A patch of acidic and small polar side chains, set beside a short greasy stretch, poses an awkward chemical problem. Polar groups must trade water for well-aimed partners, while nonpolar surface needs a close-fitting cover. The target here is a DUF2171 domain-containing protein from Deinobacterium chartae, and the binder is a nanobody. All structures and binding effects are computed estimates that experiments would have to confirm.

Target sequence: MDNIFSSIREHMPVLDVTETQVGTVDRLEDDRIKLTRDENQRHHWIPLEWVDRVDENVHLKLPLTEITARWQEEHAGKE

Starting nanobody: QVQLVETGGGSVQAGDSLTLSCAASERISSLTAVGWYRQVPGKEREPVAALNVQKDRTNYADSVEGRFTISRDNAKNTMYLRMSSLKPEDTAVYYCAALRLRGRYGPYVYWGQGTQVTVSS

Modelled complex:
């Protein structure tokens, strides 16, 4: 039996609990999903524990406002 | 910058209804997502209700499902949280939140100042 995470593939949309798009899958890394770069050219990572279900999309169990407050963001350098 | 101002908080009895308002300084239709959070002193702020601005889809915390309703009035540039069948456990400071996902500085969540809701048994 494959777990629900085995269907996560590059280019899949990632949606919040209201189906607002969070980003797009770049790749699966260990216990996280790496998202493609946003318009500020930064990657973000979301933990697999936030995934509710996977179909044509990756559906998260949190609202976007909480996701963006808690997700890991790529930094260009020292802040 | 999006400014958010909550009103409508107060003290009520268990079983009462109360509607919170959140006036926004920008058009709600220009935002990606809006929602309501609440915080009890000593605990983390938790999501209560969320709204997908483009599709009008909603989601609620399990503890408020069936009792609370998020809505908006684009003409008044205001979003609402209608709370019914209030319980003492709903006592908290309630915050509205808004997100513009796209923009020069990336995603940024804007918060109101909060409004107190107190429910007595």

Numbering runs sequentially along each chain, without an antibody scheme. The site spans target residues D16 to T24, a loop from D38 to N40, and a mostly helical stretch from P63 to Q72. Every swap is in the nanobody, and each mutant is compared with the parent, the best design so far.

## Position 51

Problem: Can the L51Y mutant out-bind the parent?

Solution: No, it is predicted to fall far short. L51 in CDR2 only grazes target T18, and with tyrosine no reliable pose emerges. So little contact cannot explain the loss; the larger ring may disturb the nanobody's own packing.

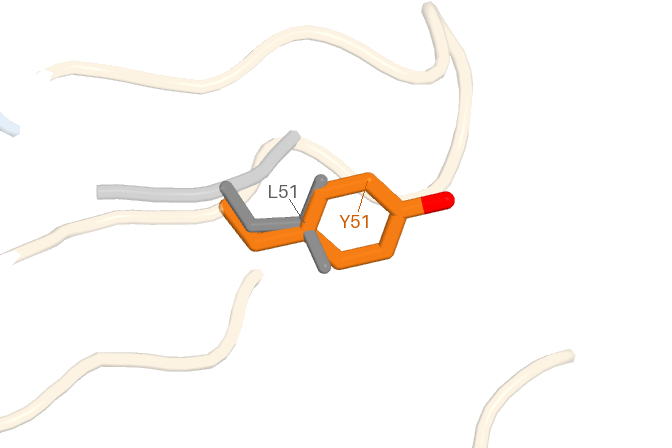
L51Y is shown with the old side chain gray and the new one orange; target residues, blue in these close-ups, are too distant to appear. Throughout, dashed lines are the polar contacts of just the one model drawn; a bond that most other predictions lack is treated as absent in the text.

## Positions 57 and 106

Problem: What would you expect from R57K with G106V?

Solution: Expect stronger predicted binding. In CDR2, lysine keeps arginine's salt bridge to target E19 and also reaches target T18. In CDR3, glycine hardly meets target N40, whereas valine rests against target D38, E39 and N40. Filling that space plausibly helps, though neighboring contacts also change and neither swap is tested alone. This mutant becomes the parent.

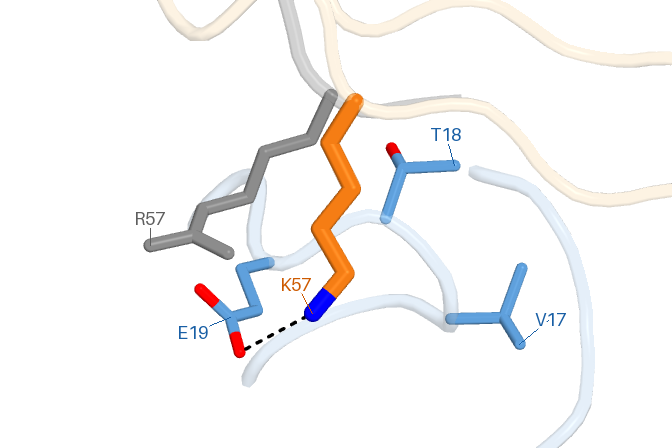
R57K is shown with target V17, T18 and E19.

## Position 107

Problem: Would P107F help or hurt the interaction?

Solution: Help, the model says. This CDR3 proline touches target T68 and W71. Phenylalanine gives up W71, keeps T68 and reaches target V22 and L64. Its ring probably shields those two nonpolar side chains from water. The swap is carried forward.

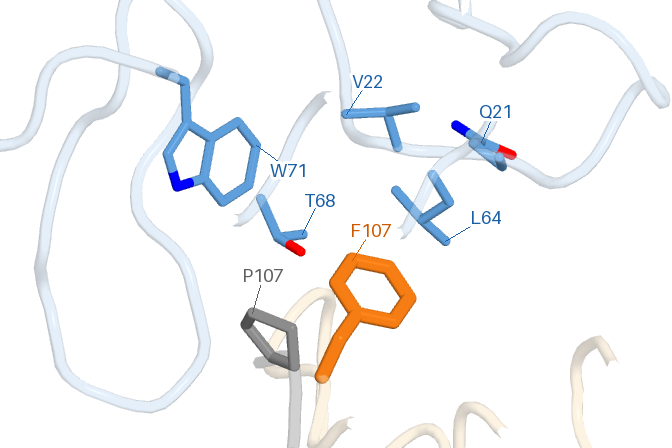
P107F is shown with target Q21, V22, L64, T68 and W71.

## Positions 50, 104 and 107

Problem: Can a mutant with A50V, R104G and F107N beat the parent?

Solution: No, its predicted binding is far weaker. V50 in CDR2 gains contact with target P63, but the pose shifts. G104 in CDR3 loses the backbone hydrogen bonds to target E39, and polar N107 leaves target V22, L64 and T68 for E39. Binder Y105 also releases target Q21 and V22. A floppier loop without its ring may be responsible.

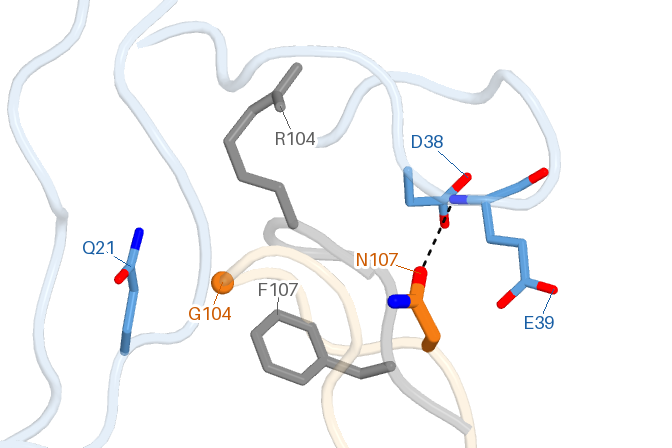
R104G and F107N are shown with target Q21, D38 and E39, the old binder laid onto the new pose.

## Positions 50, 104 and 106

Problem: What should follow from A50G, R104N and V106R?

Solution: Expect much weaker binding. G50 loses a faint touch on target P63. N104 keeps the bonds to target E39 and adds one to the backbone of target R37. R106 trades valine's fit against target D38 and E39 for a hydrogen bond to target N40. The added bonds may not repay the lost packing.

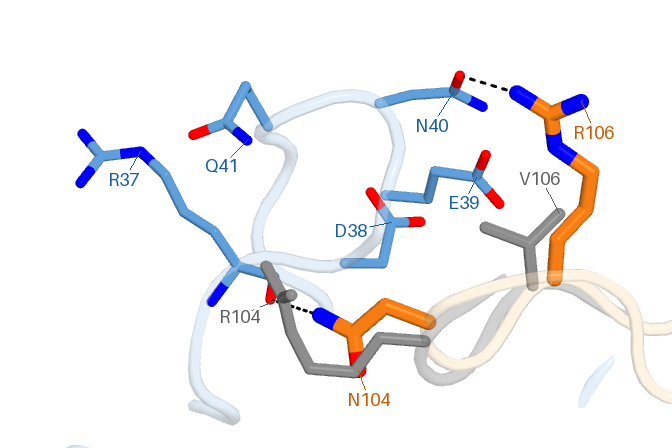
R104N and V106R are shown with target R37, D38, E39, N40 and Q41.

## Positions 52 and 59

Problem: Would N52R with N59R, both in CDR2, help or hurt?

Solution: Neither, really: the prediction is about level, so the parent stays. N52 hydrogen-bonds to target T20 and the backbone of target T18 and E19; arginine keeps all but the T18 bond. R59 preserves contact with target V17 and adds a bond to its backbone, while binder K55 loses its salt bridge to target E19. Gains and losses seem to cancel.

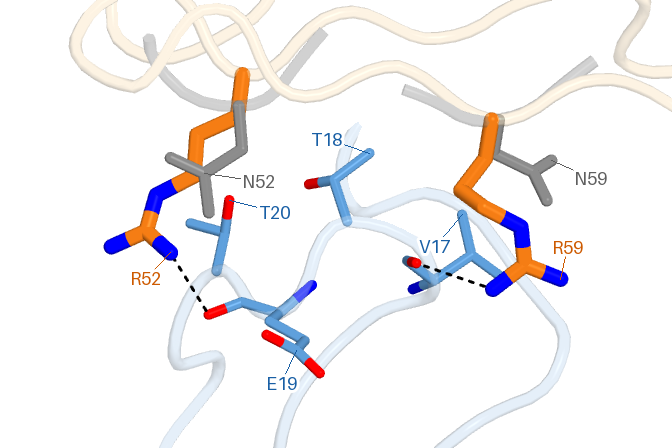
N52R and N59R are shown with target V17, T18, E19 and T20.

## Positions 52, 105 and 109

Problem: Can N52E, Y105H and V109L together outdo the parent?

Solution: No, the prediction falls far short, with no trustworthy pose. Glutamate brings negative charge near target E19. In CDR3, histidine replaces a tyrosine that lies along target Q21 to G23 and hydrogen-bonds to target Q21 and T24, while leucine enlarges the side chain against target T65. Any of these could be at fault.

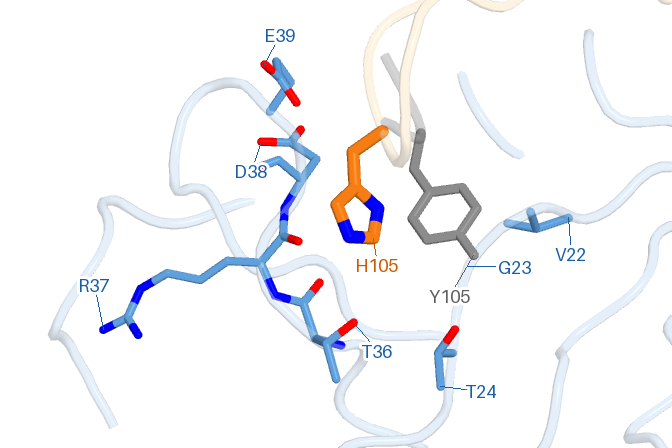
Y105H is laid onto the parent's pose, near target V22 to T24 and T36 to E39.

## Positions 52 and 99

Problem: What would you expect from N52H with L99I?

Solution: Expect weaker binding. I99 in CDR3 meets target L64 and T65, just as leucine does. H52 touches target T18 and T20 but makes none of asparagine's hydrogen bonds, and binder K57 loses its salt bridge to target E19. The polar losses are the likelier cause, though the swaps are not separated.

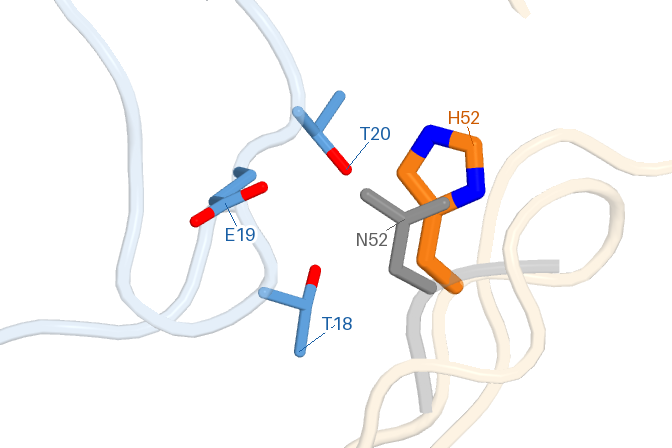
N52H is shown with target T18, E19 and T20.

## Positions 104 and 105

Problem: Would R104T with Y105S help or hurt?

Solution: Hurt, and badly, in the model. T104 retains only part of arginine's hold on target E39. S105 abandons target Q21 to T24 and merely brushes target R37 to E39. Serine keeps a hydroxyl, but presumably cannot replace the ring's reach and flat surface.

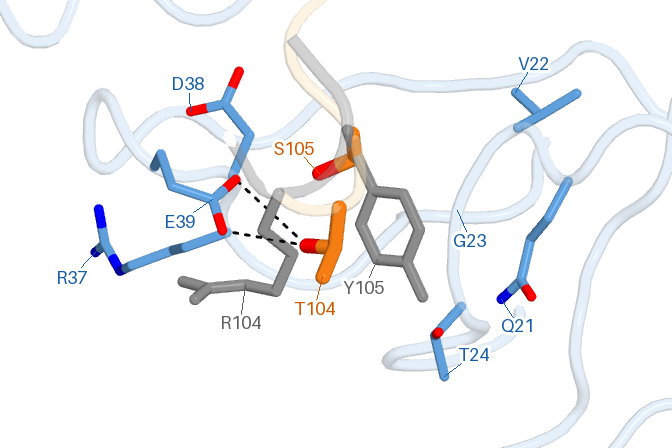
Y105S and R104T are shown with target Q21 to T24 and R37 to E39.

## Positions 57 and 58

Problem: Can the K57Q, T58S mutant out-bind the parent?

Solution: No, it is computed to be far weaker. Neutral glutamine still touches target T18 but loses target E19 and the salt bridge. Its CDR2 neighbor gives up only a glancing contact with target T18, so the missing charge is the more plausible cause.

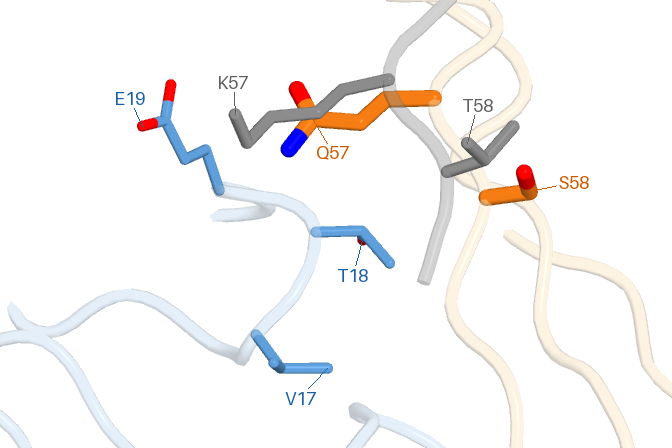
K57Q and T58S are shown with target V17, T18 and E19.

## Position 52

Problem: What would you expect from N52Q alone?

Solution: Expect much weaker binding. Glutamine sits against target T18 and T20, but all of asparagine's hydrogen bonds vanish, as does binder K55's salt bridge to target E19. One extra methylene apparently misplaces the same amide. Since the longer arginine keeps some bonds, geometry probably matters more than size.

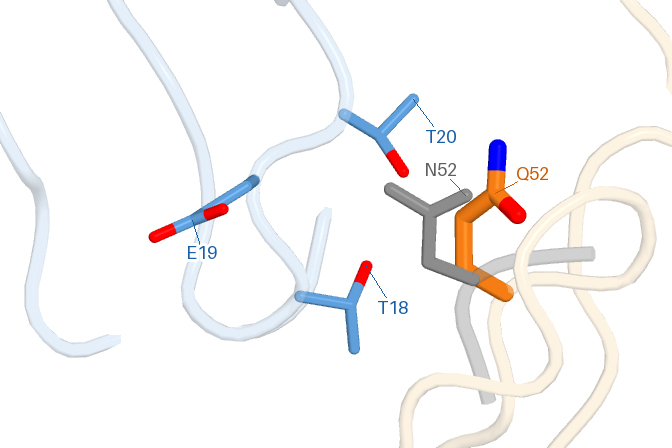
N52Q is shown with target T18, E19 and T20.

## Positions 52 and 107

Problem: Would N52E with F107I help or hurt?

Solution: Hurt greatly, by prediction, leaving no dependable pose. Glutamate cannot donate hydrogen bonds to the target backbone as asparagine does, and may repel target E19. Isoleucine stays nonpolar but offers less surface to target V22 and L64. Their separate effects are unknown.

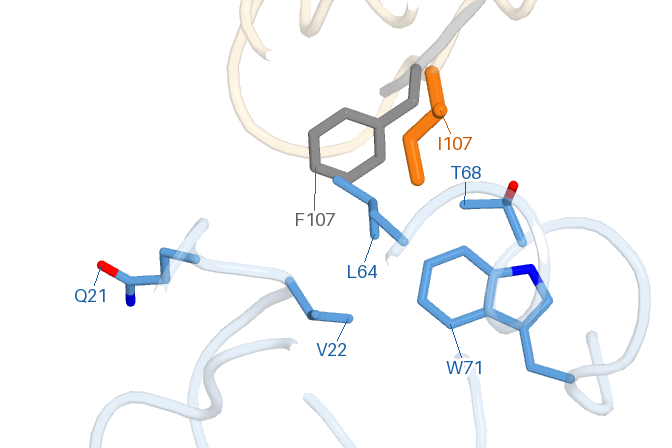
F107I is laid onto the parent's pose, near target Q21, V22, L64, T68 and W71.

## Position 99

Problem: Can the L99F mutant beat the parent?

Solution: No, it is predicted to fall short. Both side chains meet target L64 and T65, so the contacts do not explain the drop. Leucine's shape may simply suit this part of the helix better.

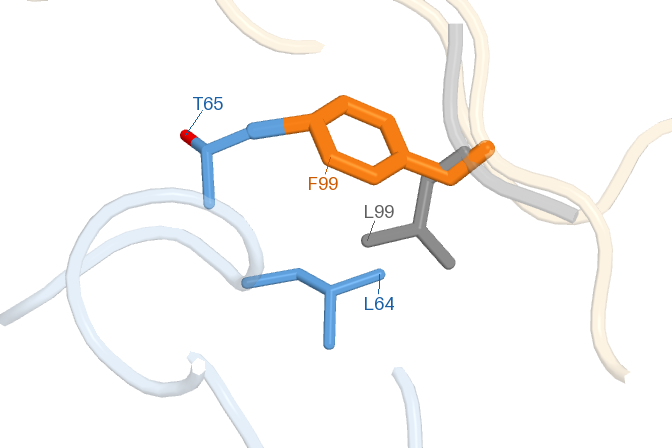
L99F is shown with target L64 and T65.

## Positions 52 and 105

Problem: What should follow from N52Q with Y105D?

Solution: Expect far weaker binding, with no settled pose. Aspartate removes the ring from target Q21 to G23 and brings negative charge near target D38 and E39. However, N52Q is already very costly alone in the model, so this says little about aspartate.

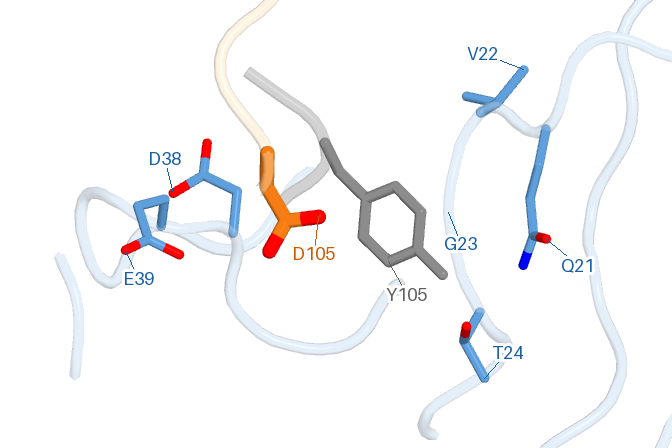
Y105D is laid onto the parent's pose, near target Q21 to T24, D38 and E39.

## Positions 33, 104 and 108

Problem: Would A33V, R104I and Y108T together help or hurt?

Solution: Help, according to the model. V33 in CDR1 reaches target T20, where alanine has no lasting contact. I104 keeps the backbone hydrogen bonds to target E39, which evidently do not require arginine, and binder Y105 gains target D38. Position 108 in CDR3 stays off the target. No swap can claim the gain alone, and all three pass into the parent.

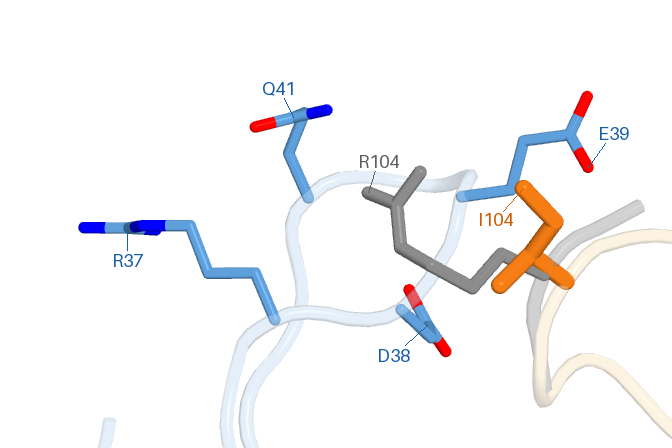
R104I is shown with target R37, D38, E39 and Q41.

## Positions 105 and 107

Problem: Can Y105N with F107Y out-bind the parent?

Solution: No, the prediction is far weaker. Y107 bonds to the backbone of target Q21 and touches target L64 and T68, but loses target V22. N105 only skims target Q21 to T24 and D38, without tyrosine's hydrogen bonds. Losing that broad contact probably outweighs the new bond.

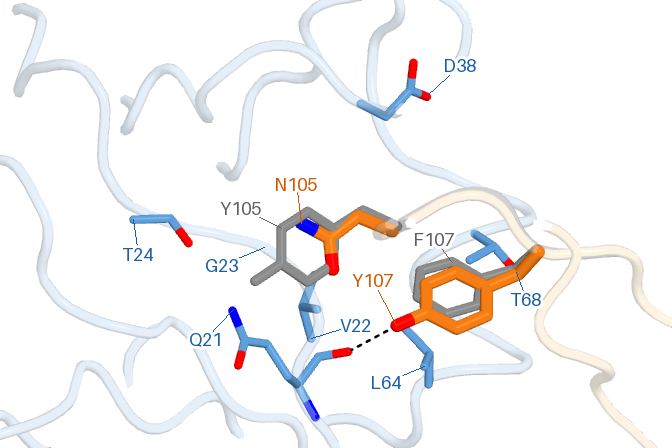
Y105N and F107Y are shown with target Q21 to T24, D38, L64 and T68.

## Positions 32 and 102

Problem: What would you expect from T32V with R102L?

Solution: Expect stronger predicted binding. Position 32 in CDR1 just brushes target T20 with either side chain, position 102 in CDR3 has no steady partner, and binder Y105 loses its bond to target T24. The contacts do not account for the gain. Both swaps are kept.

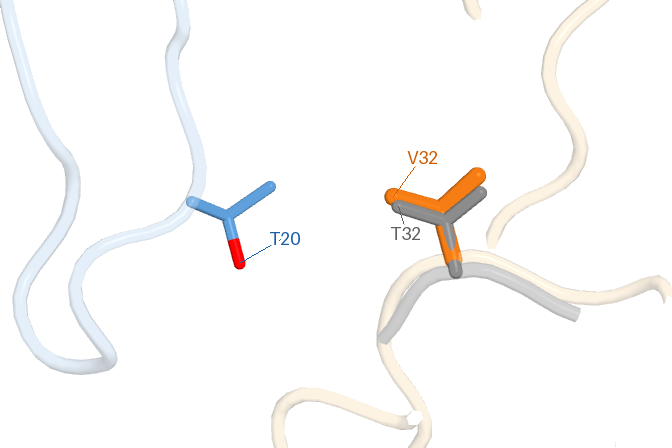
T32V is shown with target T20.

## What this target wants

The best design carries T32V, A33V, R57K, R102L, R104I, G106V, P107F and Y108T. It has a confidently modelled interface and is predicted to bind far better than the start.

Final nanobody: QVQLVETGGGSVQAGDSLTLSCAASERISSLVVVGWYRQVPGKEREPVAALNVQKDKTNYADSVEGRFTISRDNAKNTMYLRMSSLKPEDTAVYYCAALRLLGIYVFTVYWGQGTQVTVSS

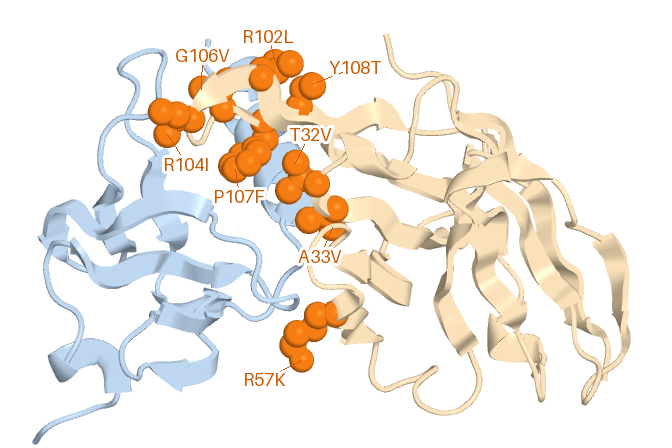
The final complex shows the target in pale blue, the binder in pale orange and the changed side chains as orange spheres.

The predictions favor nonpolar cover for target V22 and the helix: phenylalanine at binder position 107, leucine at 99 and valine at 109. Framework Y37, never varied, hydrogen-bonds to target T65 and the backbone of target E66. Binder Y105 and V106 cover target Q21 to G23, D38 and E39, while position 104 holds target E39 through its backbone and accepts isoleucine.

Along target T18 to T20, the predictions favor binder V33 and a well-aimed hydrogen-bond donor at 52, with asparagine the safest choice. They also favor a positive residue at 57, although the final model shows lysine touching target E19 without the salt bridge.

The clearest swaps to avoid are L51Y, N52Q and L99F, each unfavorable alone. Acidic residues at 52 and any replacement of Y105 also look risky, though that evidence comes only from combined swaps.